Biochemist: The target is a bacterial HicB-like antitoxin domain-containing protein.

Target sequence: MKRKKKIKKNIFNYTVIFEPAKEGGFIIHVPALPGCHTQGETLDEAYQMAQDAIYGYIKTLQQMRKEVPIEVGDSIVARIPVKI

Starting antibody Fv, numbered sequentially along each chain: VH: QVQLVQSGAEVKKPGASVKVSCKASGYTFTYSIISWVRQAPGQGIEWMGWINPGDGKTNYAQKVQGRVTMTTDRSTSTAYMDLRSLRSDDTAVYYCARYNYWGIFGKLYQLSLAVWGQGTTVTVSS VL: DVVMTQSPLSLPVTLGQPASISCRSSQSVVDEFGFNLLNWFQQRPGQSPRRLIYKASTRASGVPDRFSGSGSGTDFTLKISRVEAEDVGFYYCMQGLQGPNTFGGGTKVEIK

The two are predicted to dock like this:
Amino acid sequence: MKRKKKIKKNIFNYTVIFEPAKEGGFIIHVPALPGCHTQGETLDEAYQMAQDAIYGYIKTLQQMRKEVPIEVGDSIVARIPVKI
Amino acid sequence: QVQLVQSGAEVKKPGASVKVSCKASGYTFTYSIISWVRQAPGQGIEWMGWINPGDGKTNYAQKVQGRVTMTTDRSTSTAYMDLRSLRSDDTAVYYCARYNYWGIFGKLYQLSLAVWGQGTTVTVSS
Amino acid sequence: DVVMTQSPLSLPVTLGQPASISCRSSQSVVDEFGFNLLNWFQQRPGQSPRRLIYKASTRASGVPDRFSGSGSGTDFTLKISRVEAEDVGFYYCMQGLQGPNTFGGGTKVEIK
């Protein structure tokens, strides 16, 4: 269960996964923010687009008076090999 | 890579029609609005309209209203701009351009015209 | 329609010197998230426009850092810190908030 926390002016961190797209560039995944999506043509652009999308997501939740998900820094991302 | 590849140059007589194509690749075609603009020789950029490939909705500049039709073909990821009743002042380079975007809660937000086609020269002369 | 006014219309500059281009919109171009939806494009002679700046101050990928954008609301500026020969051409602002998205009249940058 995530802790309830009022959003401050400080920077909050969200885990972002950059998935290379078949057509080139990167698709953005933000595990803590379901329904937040974007992509960029380069990694640098994808990073900037992710910042904008996350900002918009948080602002929308605030306008709806809903709780903003906060990562507490205990997520681990790994690649696990599986033989079939 | 995101690319917009336009059809070749056209020479037309006054009163004819022209249909310019714009084939998109490197992104999800239905997520981004396509804008059409033109640039007459030695002139600035004039917006003609846009089309949303996701729902087919269009918005046309008043100056070309009634003479322009914008369509898309989702199966080929191609946008089309059909300009009818051509006049000599329609002589221009026509560009398609697409927005980059982001989405939240099922809504898409168009941010800037990130990618431009190479241009299609249309010459209208007797 | 939102009217975009650029100045100057013609800007002769000396190589290595700074250049500054102004763009004013007839209405605010700030969206519901506080983003200034103001874009700058460069068009070199005989070429398609290319994006330089979006959101008023965000440099597009691959654009040299001598280009910078500033401003908010209705007043915006594109600066070139040291003009190079390859910077010759036309520069356009565009607002991205209201349909139709409208362009400024352009500024011709040339080396004197």

Structural biologist: Every structure and binding outcome here comes from a prediction of the interface, not from a measurement.

Biochemist: Take heavy F105->L/light F35->V. Heavy F105, in CDR-H3, rests against target Y57, T60 and L61, and light F35, in CDR-L1, against target D52 and Y55. What happens?

Structural biologist: The mutant is predicted to bind worse, and cannot be placed reliably on the target. Smaller side chains may cover this helix less well, though either mutation could be responsible.

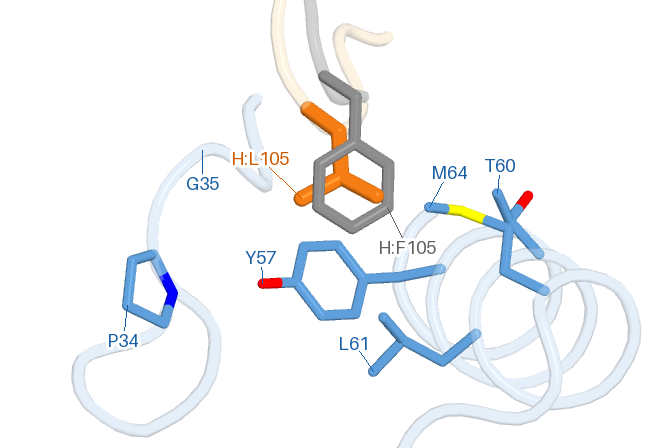
Heavy F105->L near target Y57, T60 and L61, with the old side chain gray, the new one orange and target residues blue. Throughout, dashed lines are the polar contacts of just the one model drawn; only those that persist from model to model count as bonds in the text.

Biochemist: What about light G99->E, in CDR-L3, where glycine has no consistent target contact?

Structural biologist: It is predicted to be tolerated, without gain. Glutamate finds no partner either, which probably explains that. The starting design remains the running best.

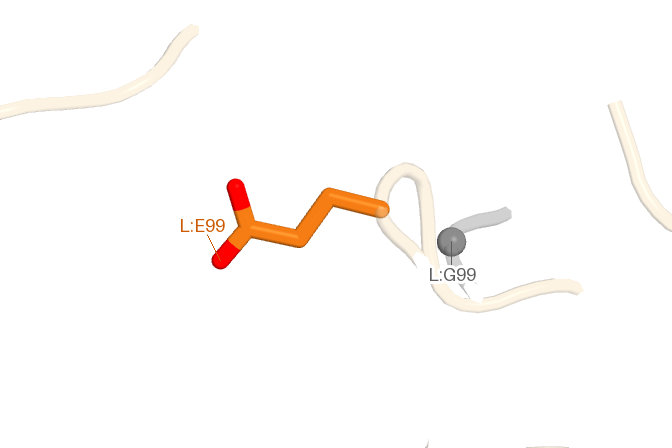
Light G99->E, with no target residue close enough to draw.

Biochemist: And heavy F105->V alone, replacing the ring against target Y57, T60 and L61?

Structural biologist: That underperforms in silico, leaving the binding mode uncertain. Valine is hydrophobic too, but probably too short to span that patch.

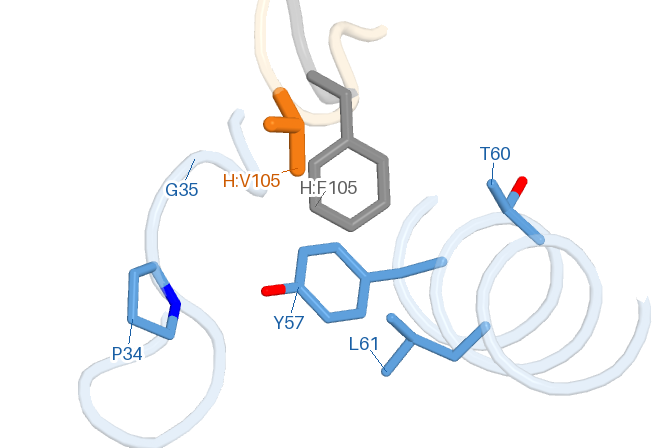
Heavy F105->V beside target Y57, T60 and L61.

Biochemist: Light F35->Y adds a hydroxyl to the ring touching target D52 and Y55. How does it fare?

Structural biologist: It is computed to be unfavorable. There is no dependable complex to inspect, but the hydroxyl may crowd the site or be costly to bury.

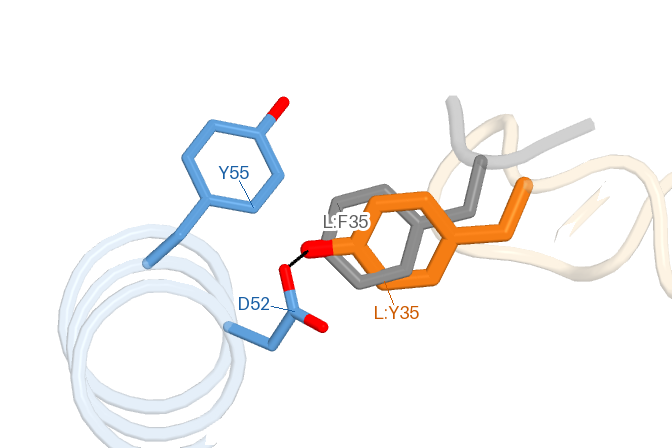
Light F35->Y beside target D52 and Y55.

Biochemist: Light F33, also in CDR-L1, lies over target Y55, G56 and K59. What does F33->G do?

Structural biologist: Predicted binding is worse, and the docking is unresolved. Target G56 has no side chain, so it plausibly leaves a hollow that the ring covers. Glycine may also loosen the binder's loop.

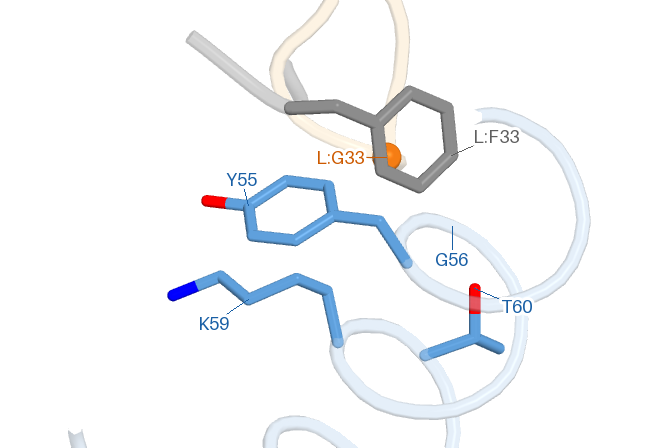
Light F33->G with target Y55, G56 and K59.

Biochemist: And light F33->A, at that same patch?

Structural biologist: It also underperforms in silico, with no trustworthy placement. Alanine is less flexible than glycine, so the missing ring is the likelier explanation for both.

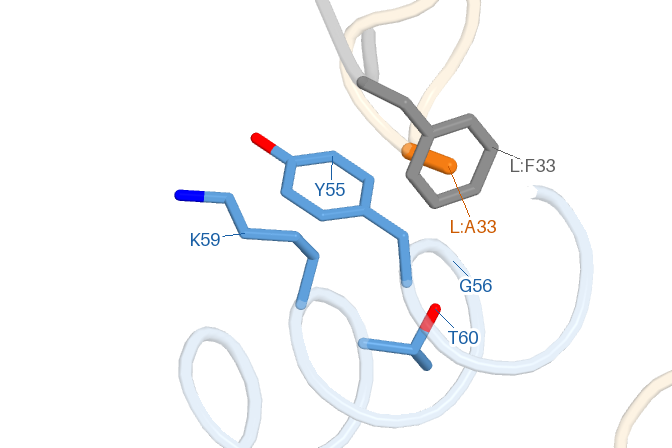
Light F33->A with target Y55, G56 and K59.

Biochemist: Heavy L108, in CDR-H3, only grazes target H37. What comes of L108->W?

Structural biologist: The mutation is computed to be neutral and is not kept. Tryptophan settles against target H37, while heavy Q1 loses its backbone hydrogen bond to target E23. The two effects may cancel.

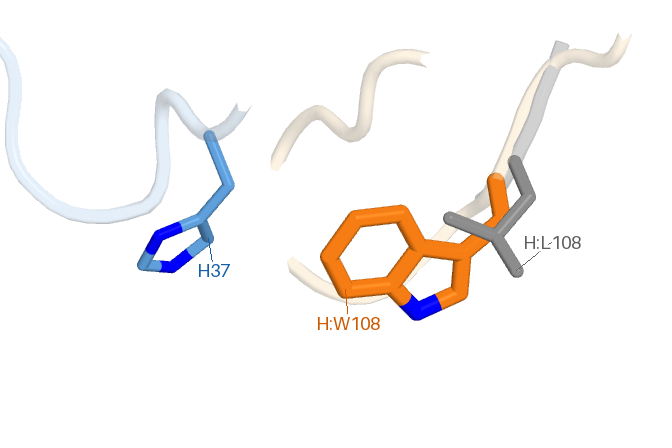
Heavy L108->W next to target H37.

Biochemist: Consider heavy I104->V/light F35->L. Heavy I104, in CDR-H3, nestles among target C36, G56 and Y57, while light F35 meets target D52 and Y55.

Structural biologist: The pair is predicted to be damaging, and its contacts cannot be read reliably. Both side chains shrink, perhaps leaving gaps, but their effects are not separated.

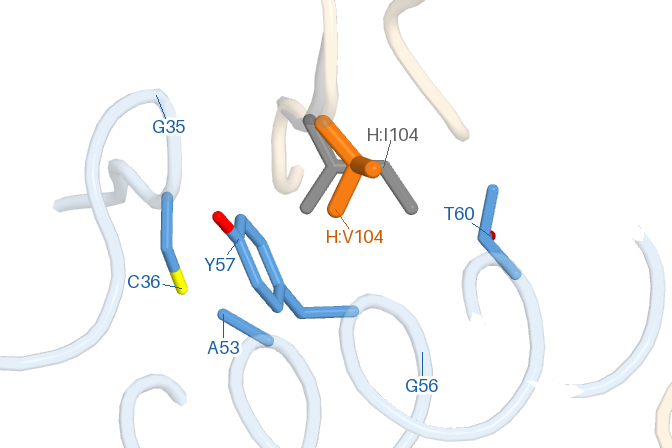
Heavy I104->V among target C36, G56 and Y57.

Biochemist: How about heavy Y27->W/I104->N? Y27, in CDR-H1, has no stable target contact, and I104 occupies that same niche.

Structural biologist: This mutant is predicted to bind worse, with no clear bound arrangement. A polar amide probably suits the nonpolar niche poorly, although the tryptophan could contribute.

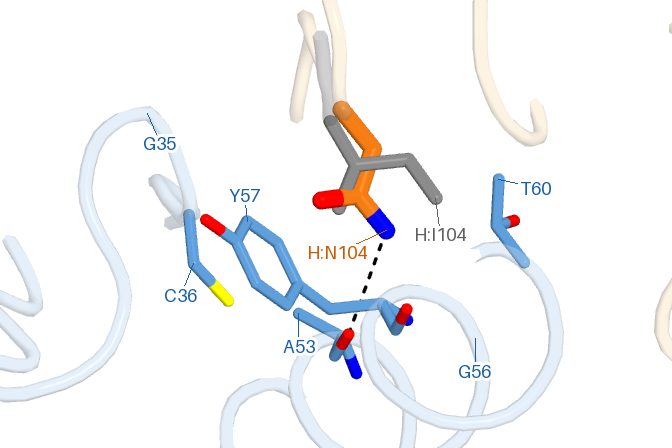
Heavy I104->N among target C36, G56 and Y57.

Biochemist: And heavy Y27->L/Q110->L? Neither Y27 nor Q110, in CDR-H3, consistently touches the target.

Structural biologist: It outperforms in silico and becomes the running best. Heavy L27 lies against target G25, F26 and Q39, while L110 stays unengaged. Heavy Y31 now meets target I27, and heavy Y101 gains a backbone hydrogen bond with target Q39. The contacts suggest that leucine fits better at position 27, but neither mutation is tested alone.

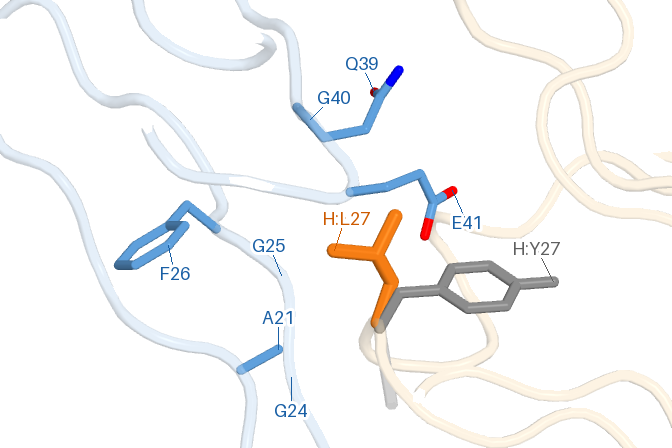
Heavy Y27->L near target G25, F26 and Q39, with the old binder laid onto the new pose.

Biochemist: On that background, what does light T58->A do? This CDR-L2 threonine just brushes target Q48.

Structural biologist: It is predicted to be tolerated, and the running best stands. Alanine brushes Q48 too, so the position looks peripheral. Heavy W102 loses contact with target T38, at no evident cost.

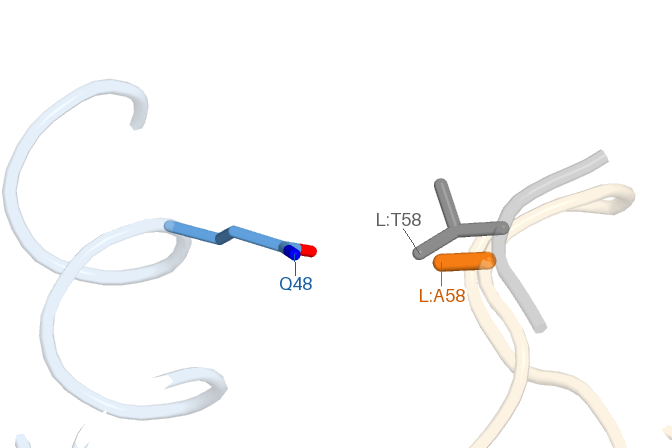
Light T58->A near target Q48.

Biochemist: Heavy W102, in CDR-H3, presses against target T38, D52 and A53. What about W102->D?

Structural biologist: That is predicted to be severely damaging, and no credible complex emerges. Aspartate removes the aromatic surface and would put a negative charge near target D52, probably causing repulsion.

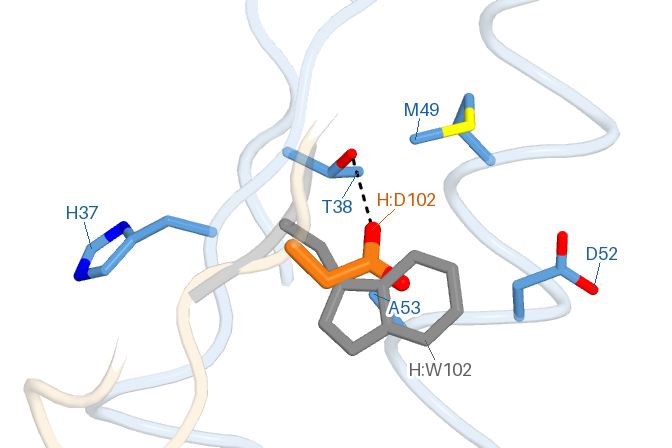
Heavy W102->D facing target T38, D52 and A53.

Biochemist: In the same loop, take heavy Y99->P/Y101->F. Y99 skims target Q39, while Y101 leans on Q39 and makes backbone hydrogen bonds with target T38 and Q39.

Structural biologist: The combination is computed to be unfavorable. Heavy P99 has no lasting contact. F101 keeps the T38 bond and still leans on Q39, but loses the bond to it. That loss, or proline's constraint on the loop, could be the cause.

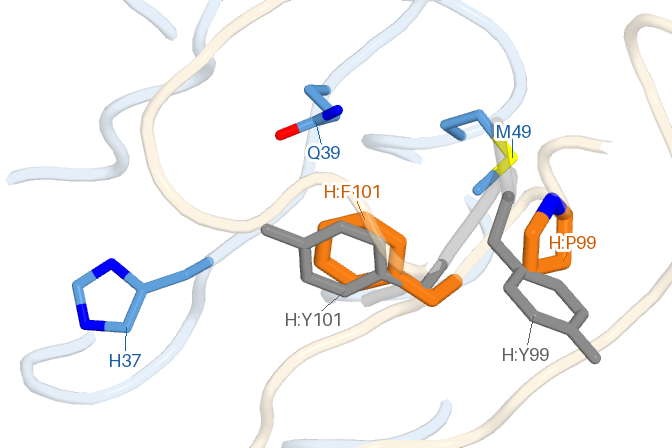
Heavy Y99->P/Y101->F near target H37, Q39 and M49.

Biochemist: What about heavy W102->F, changing the ring against target T38, D52 and A53?

Structural biologist: It is predicted to bind far better and becomes the running best. Phenylalanine retains the D52 and A53 contacts, while heavy I104 reaches target T60 and heavy F105 reaches target G35. A smaller ring may let the loop seat more closely while preserving the nonpolar surface that aspartate lacks.

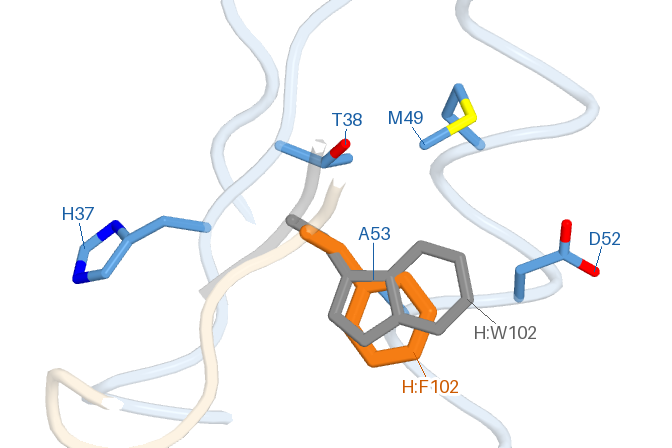
Heavy W102->F facing target T38, D52 and A53.

Biochemist: Its neighbor, heavy G103, shares a backbone hydrogen bond with target H37. How does G103->S fare?

Structural biologist: The mutation is predicted to be advantageous and is carried forward. Serine keeps that bond. Backbone bonds also form from heavy Q1 to target E23 and from heavy L27 to target G24, and L27 picks up contact with target Q39. Serine may steady the loop, but its own contacts do not explain those distant gains.

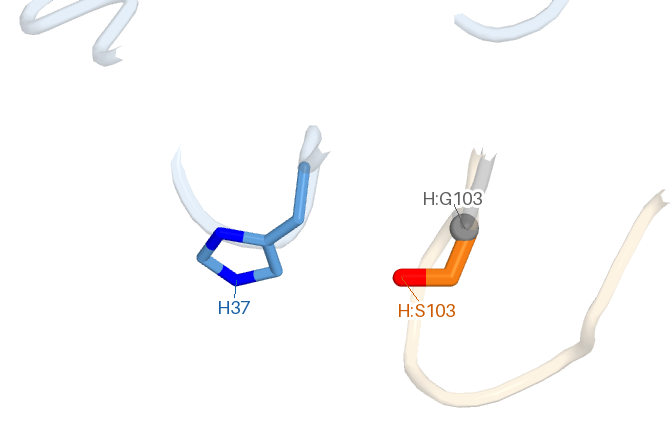
Heavy G103->S beside target H37.

Biochemist: And heavy G26->T/L27->V, in CDR-H1? G26 lightly touches target K22, E23 and G24. L27 bonds to the backbone of target G24 and lies along G25, F26, Q39 and G40.

Structural biologist: This one underperforms in silico. Heavy T26 makes only glancing contacts. V27 bonds to the backbone of target E23 instead and rests against E41, as heavy R98 now does. The shift away from leucine's patch may be the cost, though either mutation could drive it.

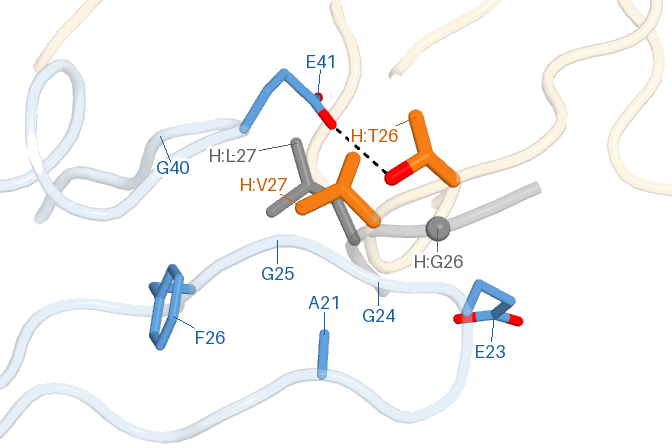
Heavy G26->T/L27->V near target E23, G24, G25, F26 and E41.

Biochemist: Which design is best overall?

Structural biologist: The one carrying heavy Y27->L/W102->F/G103->S/Q110->L, which is predicted to bind far better than the start, with a confidently modelled interface.

Its sequence: VH: QVQLVQSGAEVKKPGASVKVSCKASGLTFTYSIISWVRQAPGQGIEWMGWINPGDGKTNYAQKVQGRVTMTTDRSTSTAYMDLRSLRSDDTAVYYCARYNYFSIFGKLYLLSLAVWGQGTTVTVSS VL: DVVMTQSPLSLPVTLGQPASISCRSSQSVVDEFGFNLLNWFQQRPGQSPRRLIYKASTRASGVPDRFSGSGSGTDFTLKISRVEAEDVGFYYCMQGLQGPNTFGGGTKVEIK

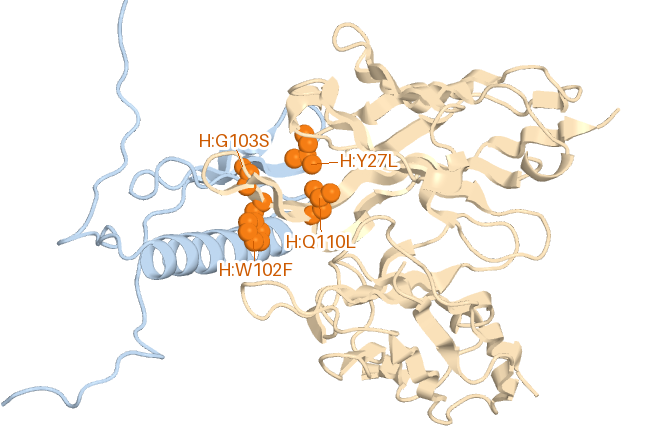
The whole final complex, with the target pale blue, the binder pale orange and side chains that differ from the start as orange spheres.

Biochemist: So what does this target want from a binder?

Structural biologist: The predictions favor closely fitted nonpolar side chains along the target helix from D52 to L61: phenylalanine at heavy 102 and 105 and at light 33 and 35, and probably isoleucine at heavy 104. Fit seems to matter more than bulk, since phenylalanine is preferred to tryptophan at 102.

They also favor backbone hydrogen bonds from heavy Y101 and S103 to target H37 through Q39, and probably leucine at heavy 27 against target G25 and F26. Salt bridges join heavy R98, light R51 and light K55 to target E41, E45 and D52, respectively, though no mutant tests them.

The predictions argue against shrinking heavy F105 or light F33, adding a hydroxyl to light F35 and, above all, placing aspartate at heavy 102, beside the target's own D52.